Designing a minibinder against a DUF4404 family protein

The target is a DUF4404 family protein from a Myxococcales bacterium, or possibly one domain of it. Its site is mostly helical and mixes charged and polar side chains with patches of leucine, valine and isoleucine.

Target sequence: MPRKRLQEALDALHQQLESTEELGAEDREALVEAIKDIQKALSVSRTAPPSSEGALSRRVYSLIEDLESSHPKVADLLRNVSESLANLGI

The starting binder, 87 residues long: PTKEEVLAKIEERLRGLSEEERQFTRSIIRSAVLAYKAAGDAEKAIREFREMAEENAGNPYIRDAWLLGVELIEALAEEREREEANN

The predicted pose of the binder on its target:
């Protein structure tokens, strides 16, 4: 179930972020926006096609690159999110 | 309302939802906490969550999830103000 896998990946990301300190303000803001857009996609994925798939994927990839060194666990979870988005065609 | 009262309201609303709908709603609530912490200004987070509720007005459970997020952000902001006043 691709939608369920995305929701599970997002849940794991949330759990990690709740215990994560010291994110830079730009990275935190970018994560919030990406998560908001993922939630929006989950709200319409049952019946609606994806609309901004390239932009969201690029933003998630950029976050992975930004966070690999300082927050490798967050980056790993973002990779899972990226894979789940790709499986949905987002 | 207090944070505890908002959390109780959220749990009551979840009982009327399917498992998938509950999972989605809980995810929005966790996003609300994250947005509150990131914004530095609760008003920005509240505006953004209300905007998402408006964008999803055609789906009541989704709209409600975003609005519950607003209520939680408001309660968190009120709690912080009380704590700051007391030091």

Every structure and outcome here comes from computation, and none has been measured.

Q: On the binder's second helix, S27 hydrogen-bonds to target Q7 and Q39, and I28 rests against Q39. What does S27N+I28T do?

A: Predicted binding is much stronger, and this becomes the parent sequence. N27 bonds to the backbone of target Q7, while T28 keeps the contact with Q39 and adds a hydrogen bond. The pair may match this polar patch better, though neither swap can be credited alone.

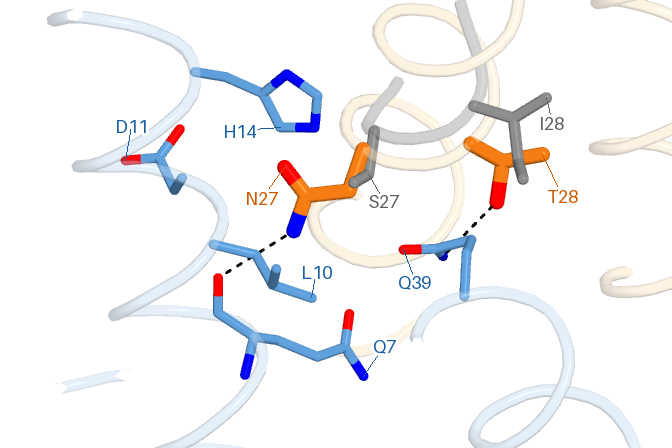
S27N+I28T near target Q7 and Q39, with old side chains gray, new ones orange and target residues blue. Each close-up shows one of several predicted models, with close polar atoms joined by dashes; a bond that most other predictions lack is treated as absent in the text.

Q: Binder T28 bonds to target Q39, A35 grazes target V32, and M52 lies against target K40. How does T28V+A35M+M52F fare?

A: It comes out far behind in the prediction. M35 reaches target V32 and K36, and F52 meets K40 and S43, but V28 nearly loses Q39. Valine lacks threonine's hydroxyl, so the missing hydrogen bond is a plausible cause.

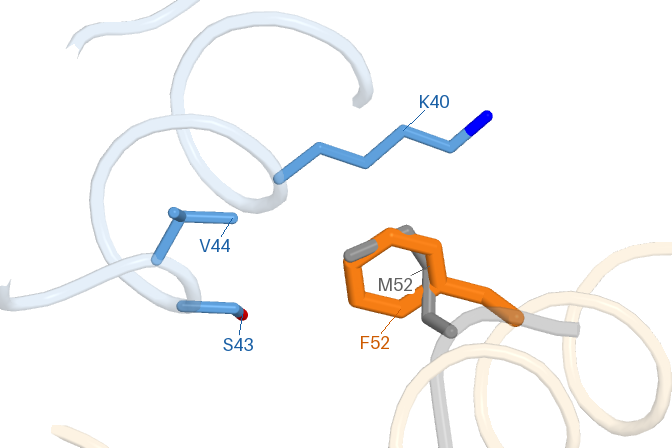
M52F beside target K40, S43 and V44.

Q: Binder Q23, early in the second helix, sits against target Q7 and E8. What about Q23L?

A: The swap is predicted to be helpful and joins the parent sequence. L23 lies against target Q7 and D11, perhaps covering their carbon atoms without burying an amide of its own.

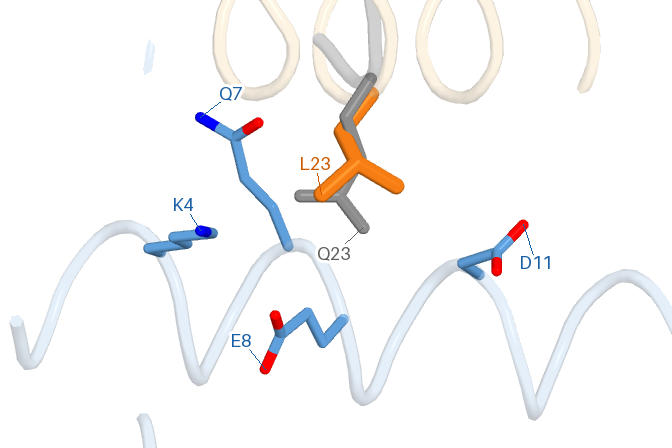
Q23L near target K4, Q7, E8 and D11.

Q: Binder L23 contacts target Q7 and D11. W66, on the fourth helix, covers target Q39 and K40 and bonds to S43. What follows from L23Q+W66K?

A: Predicted binding is much weaker. Q23 returns to its earlier contacts, and K66 keeps only the bond to target S43. Losing the broad ring probably adds to the cost of giving up leucine.

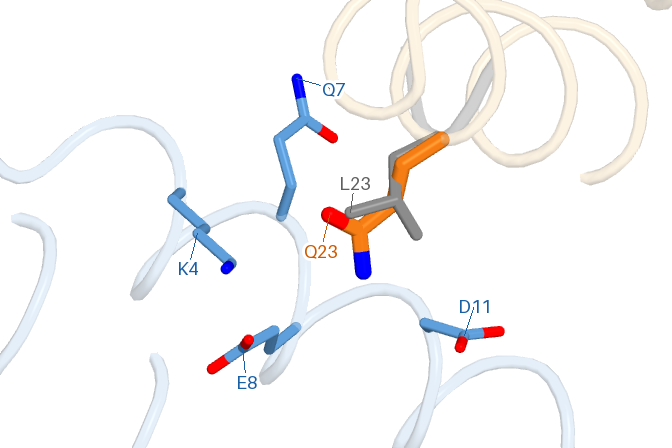
L23Q near target K4, Q7, E8 and D11.

Q: Binder F24 nestles against target Q7, L42 and S43, while W66 meets Q39, K40 and S43. Where does F24H+W66N land?

A: It comes out behind in the prediction. H24 bonds to target Q7 and Q39 but leaves L42, and N66 makes no lasting contact. The new hydrogen bonds seem not to repay the lost packing.

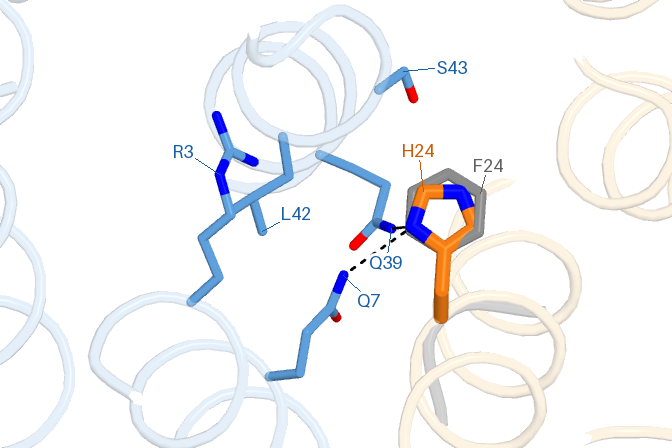
F24H among target Q7, Q39, L42 and S43.

Q: Binder N27 bonds to the backbone of target Q7 and touches L10 and H14, and A38 touches target V32. What happens with N27L+A38L?

A: The pair is predicted to be very harmful. The binder cannot be placed reliably on the target, so there are no new contacts to interpret.

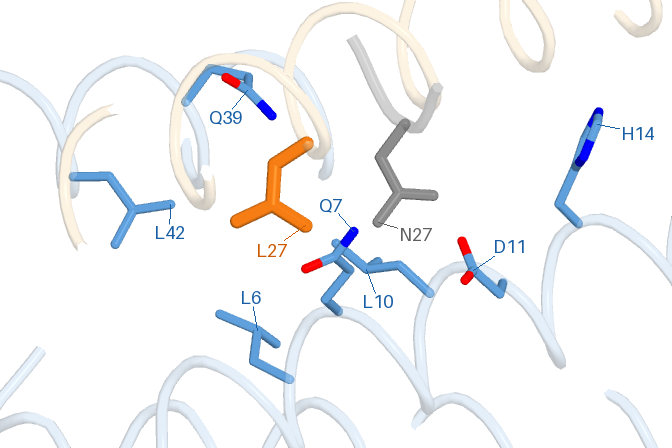
N27L with target Q7, L10, H14 and Q39.

Q: Binder E20 only brushes target R3, K4 and Q7. Does reversing its charge with E20K matter?

A: The swap is predicted to be harmless, and the parent sequence stays as it is. K20 finds no steady partner, suggesting that this position contributes little.

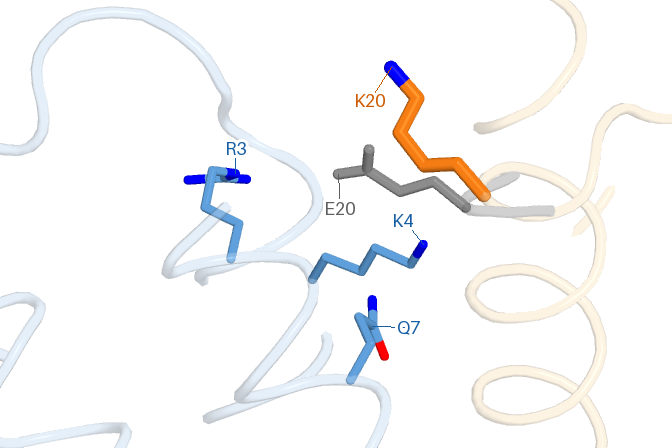
E20K near target R3, K4 and Q7.

Q: What does N27L do alone, where the binder's asparagine meets target Q7, L10 and H14?

A: Predicted binding is far weaker, again without a reliable placement, so this swap suffices without A38L. Leucine is close to asparagine in size, but its side chain cannot hydrogen-bond, which points to a need for polar chemistry here.

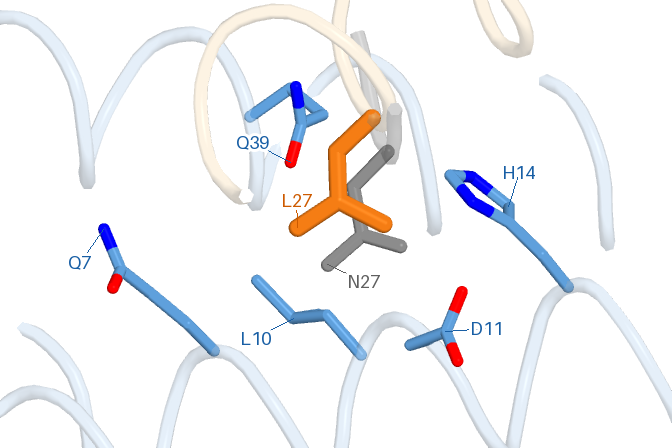
N27L with target Q7, L10, D11, H14 and Q39.

Q: Binder F24 contacts target Q7, L42 and S43. Binder R30 lies along target H14 and forms salt bridges with D11 and E18. How does F24Q+R30Y do?

A: It falls far behind in the prediction. Q24 keeps only target Q7, and Y30 only H14. Neutral tyrosine cannot replace the salt bridges, and glutamine offers less nonpolar surface, so both swaps may contribute.

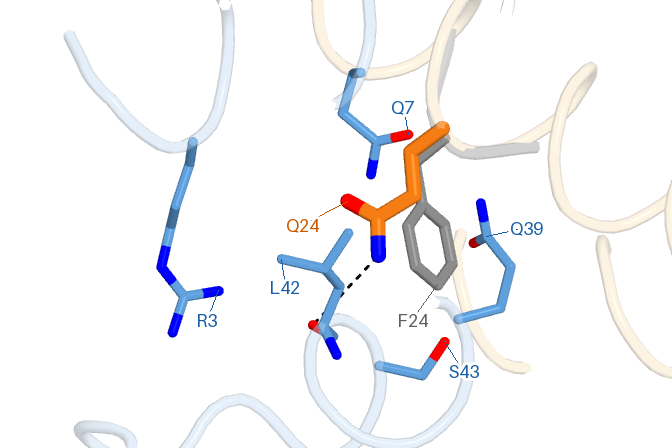
F24Q among target Q7, Q39, L42 and S43.

Q: Binder E20 skims target R3, K4 and Q7, and A38 meets target V32. What comes of E20Q+A38I?

A: Predicted binding is weaker. Q20 grazes target K4, while I38 touches both R28 and V32. Since position 20 tolerates lysine, the bulkier isoleucine is the likelier cause, though the contacts do not show why.

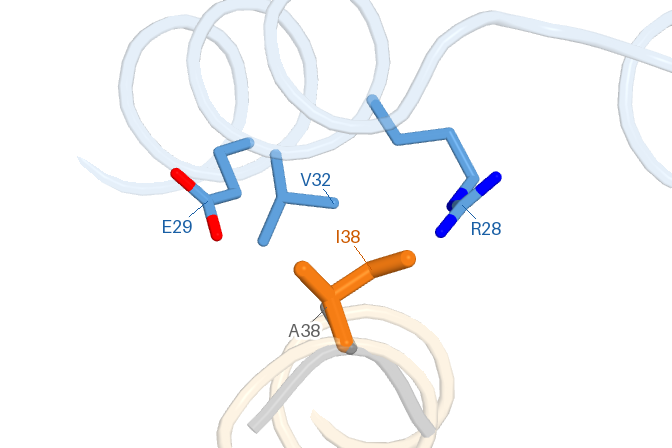
A38I beside target R28, E29 and V32.

Q: Binder L34 and A38 both touch target V32, and E48, on the third helix, forms a salt bridge with target K36. What about L34M+A38F+E48N?

A: This design is predicted to be very harmful. M34 adds target L17 and I35, and F38 adds R28, but N48 scarcely reaches K36. The lost charge pair or the bulk at 38 may outweigh the added packing.

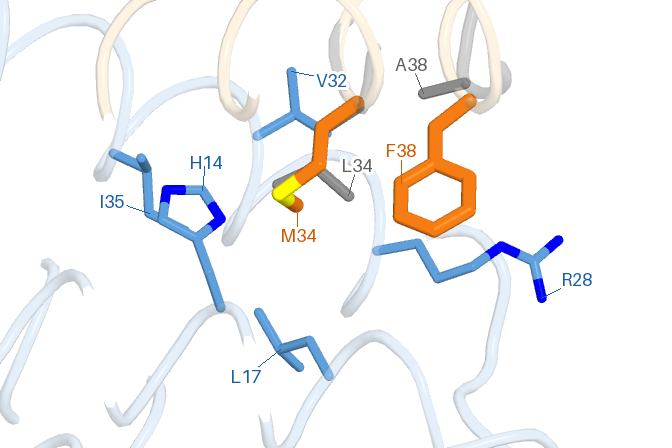
L34M+A38F near target L17, R28, V32 and I35.

Q: Binder R30 pairs with target D11 and E18, E48 pairs with target K36, and W66 covers target Q39 and K40. What does R30K+E48R+W66L do?

A: Predicted binding is much weaker. K30 retains both salt bridges. R48 gains one with target E33 but brings positive charge close to K36, and L66 loses steady contact. Repulsion and the missing ring are the likeliest explanations.

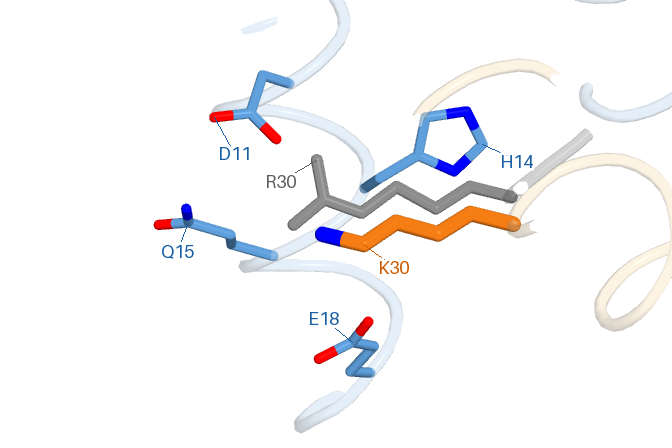
R30K facing target D11, H14, Q15 and E18.

Q: Binder F24 lies against target Q7, L42 and S43, and M52 against target K40. How does F24W+M52F compare?

A: It comes out about level in the prediction and is not kept. W24 trades target L42 for hydrogen bonds with Q39, and F52 touches target K36 and K40. Both positions appear to accept large rings, although a gain could be masking a loss.

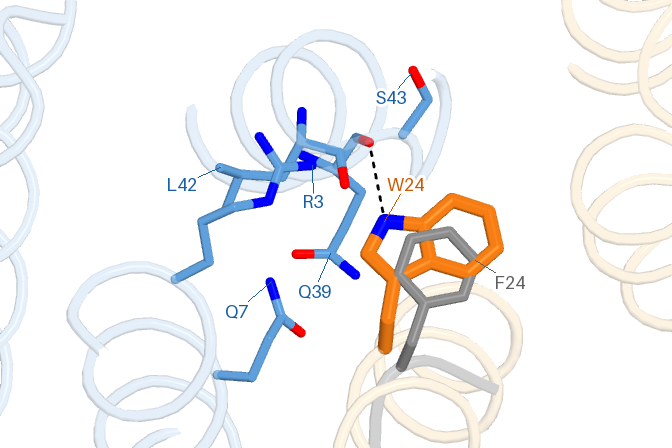
F24W among target Q7, Q39, L42 and S43.

Q: Binder N27 bonds to the backbone of target Q7, while Y61, on the fourth helix, has no regular target partner. What follows from N27Q+Y61F?

A: The pair is predicted to be very harmful. Q27 keeps that bond and adds one to target D11, and F61 stays unengaged. However, binder L23 loses target D11 and binder F24 loses target Q7, so the longer amide may displace its neighbours.

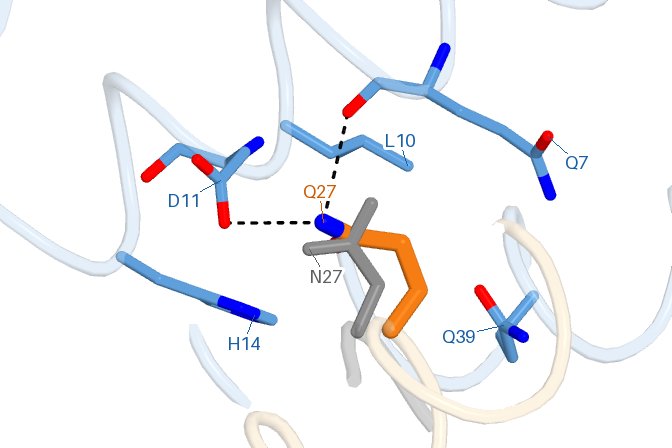
N27Q near target Q7, L10, D11 and H14.

Q: Binder N27 meets target Q7, L10 and H14, and S31 lightly touches target H14, I35 and Q39. Where does N27S+S31F land?

A: It ends up far behind in the prediction. S27 bonds to target Q39, and F31 contacts L10, I35 and Q39, but binder L23 loses target Q7 and D11. The ring may wedge the helices apart, on top of the loss of asparagine.

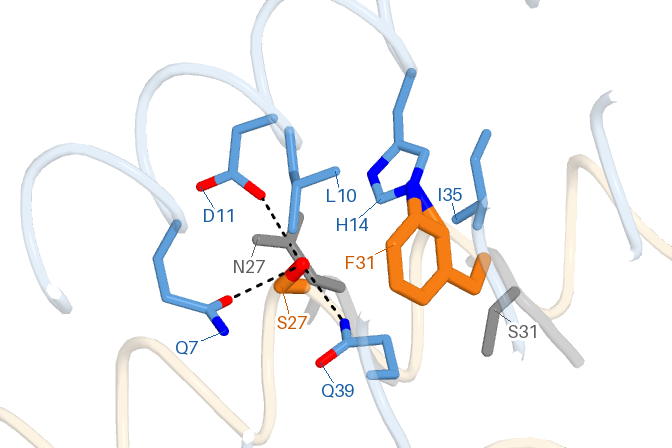
N27S+S31F with target Q7, L10, H14, I35 and Q39.

Q: Binder E20 brushes target R3, K4 and Q7, and F24 rests on target Q7, L42 and S43. What happens with E20K+F24H?

A: Predicted binding is much weaker. K20 has no steady partner, and H24 bonds to target Q7 and S43 but leaves L42. Because E20K alone changes little, the smaller, more polar ring is probably responsible.

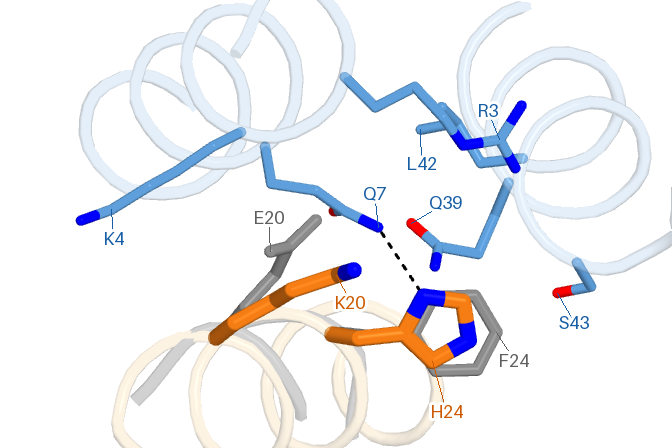
E20K+F24H near target K4, Q7, L42 and S43.

Q: Binder N27 holds the backbone of target Q7, and W66 meets target Q39, K40 and S43. How does N27S+W66Y fare?

A: It comes out behind in the prediction. S27 bonds to target Q39 instead of Q7, and Y66 keeps Q39 and S43 but loses K40. Either smaller side chain could account for the decline.

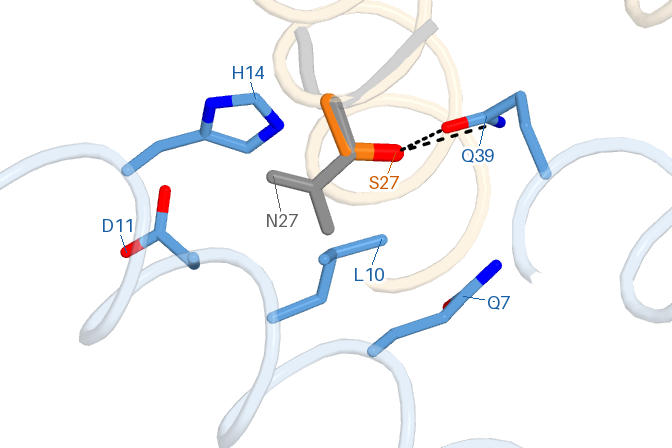
N27S with target Q7, L10, H14 and Q39.

Q: Binder L34 touches target V32, while A45 on the third helix and N59 in a loop have no steady target contact. What does L34F+A45L+N59V do?

A: Predicted binding is stronger, and all three swaps are kept. F34 spreads across target L17, R28, L31, V32 and I35. V59 meets target V44, L45 grazes target K36, and binder N56 gains a bond to the backbone of target S45. Fuller coverage of nonpolar surface is a likely reason, though no swap is isolated.

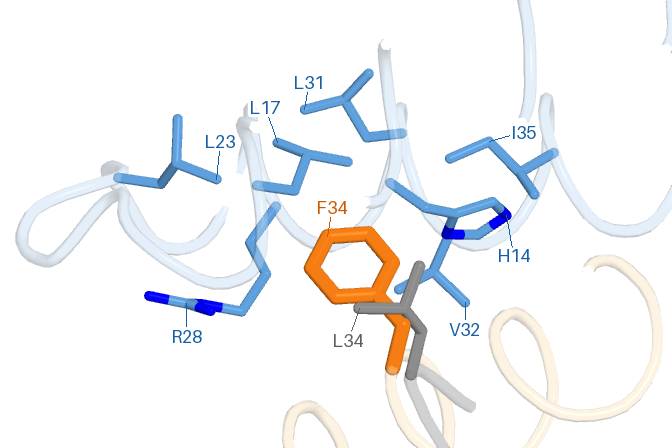
L34F among target L17, R28, L31, V32 and I35.

The best design overall carries Q23L+S27N+I28T+L34F+A45L+N59V. It comes out far ahead of the start in the prediction, with a confidently modelled interface.

Final sequence: PTKEEVLAKIEERLRGLSEEERLFTRNTIRSAVFAYKAAGDAEKLIREFREMAEENAGVPYIRDAWLLGVELIEALAEEREREEANN

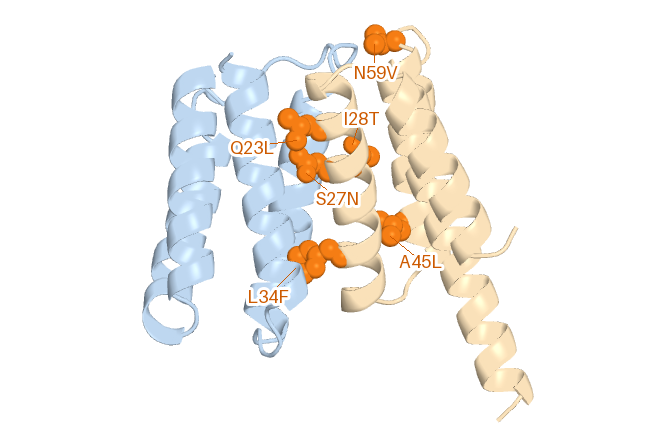
The final complex, with the target pale blue, the binder pale orange and side chains that differ from the start as orange spheres.

Against this target, the predictions favor a binder whose second helix carries most of the interface. At its centre they favor short polar side chains, with N27 bonding to the backbone of target Q7 and T28 to target Q39. On either side they favor nonpolar ones: leucine at 23, phenylalanine or perhaps tryptophan at 24, and F34 on the patch around target V32, together with V59 against target V44. They also favor a positive charge at binder position 30 facing target D11 and E18, a negative one at 48 facing target K36, and W66 across target Q39 and K40.

The clearest thing to avoid is leucine at binder position 27. With less certainty, because the swaps come in combination, the predictions disfavor serine or glutamine at 27, histidine or glutamine at 24, valine at 28, added bulk at 31 or 38, and smaller residues at 66. Extra contacts bring no assured predicted gain when they come at the expense of these central ones.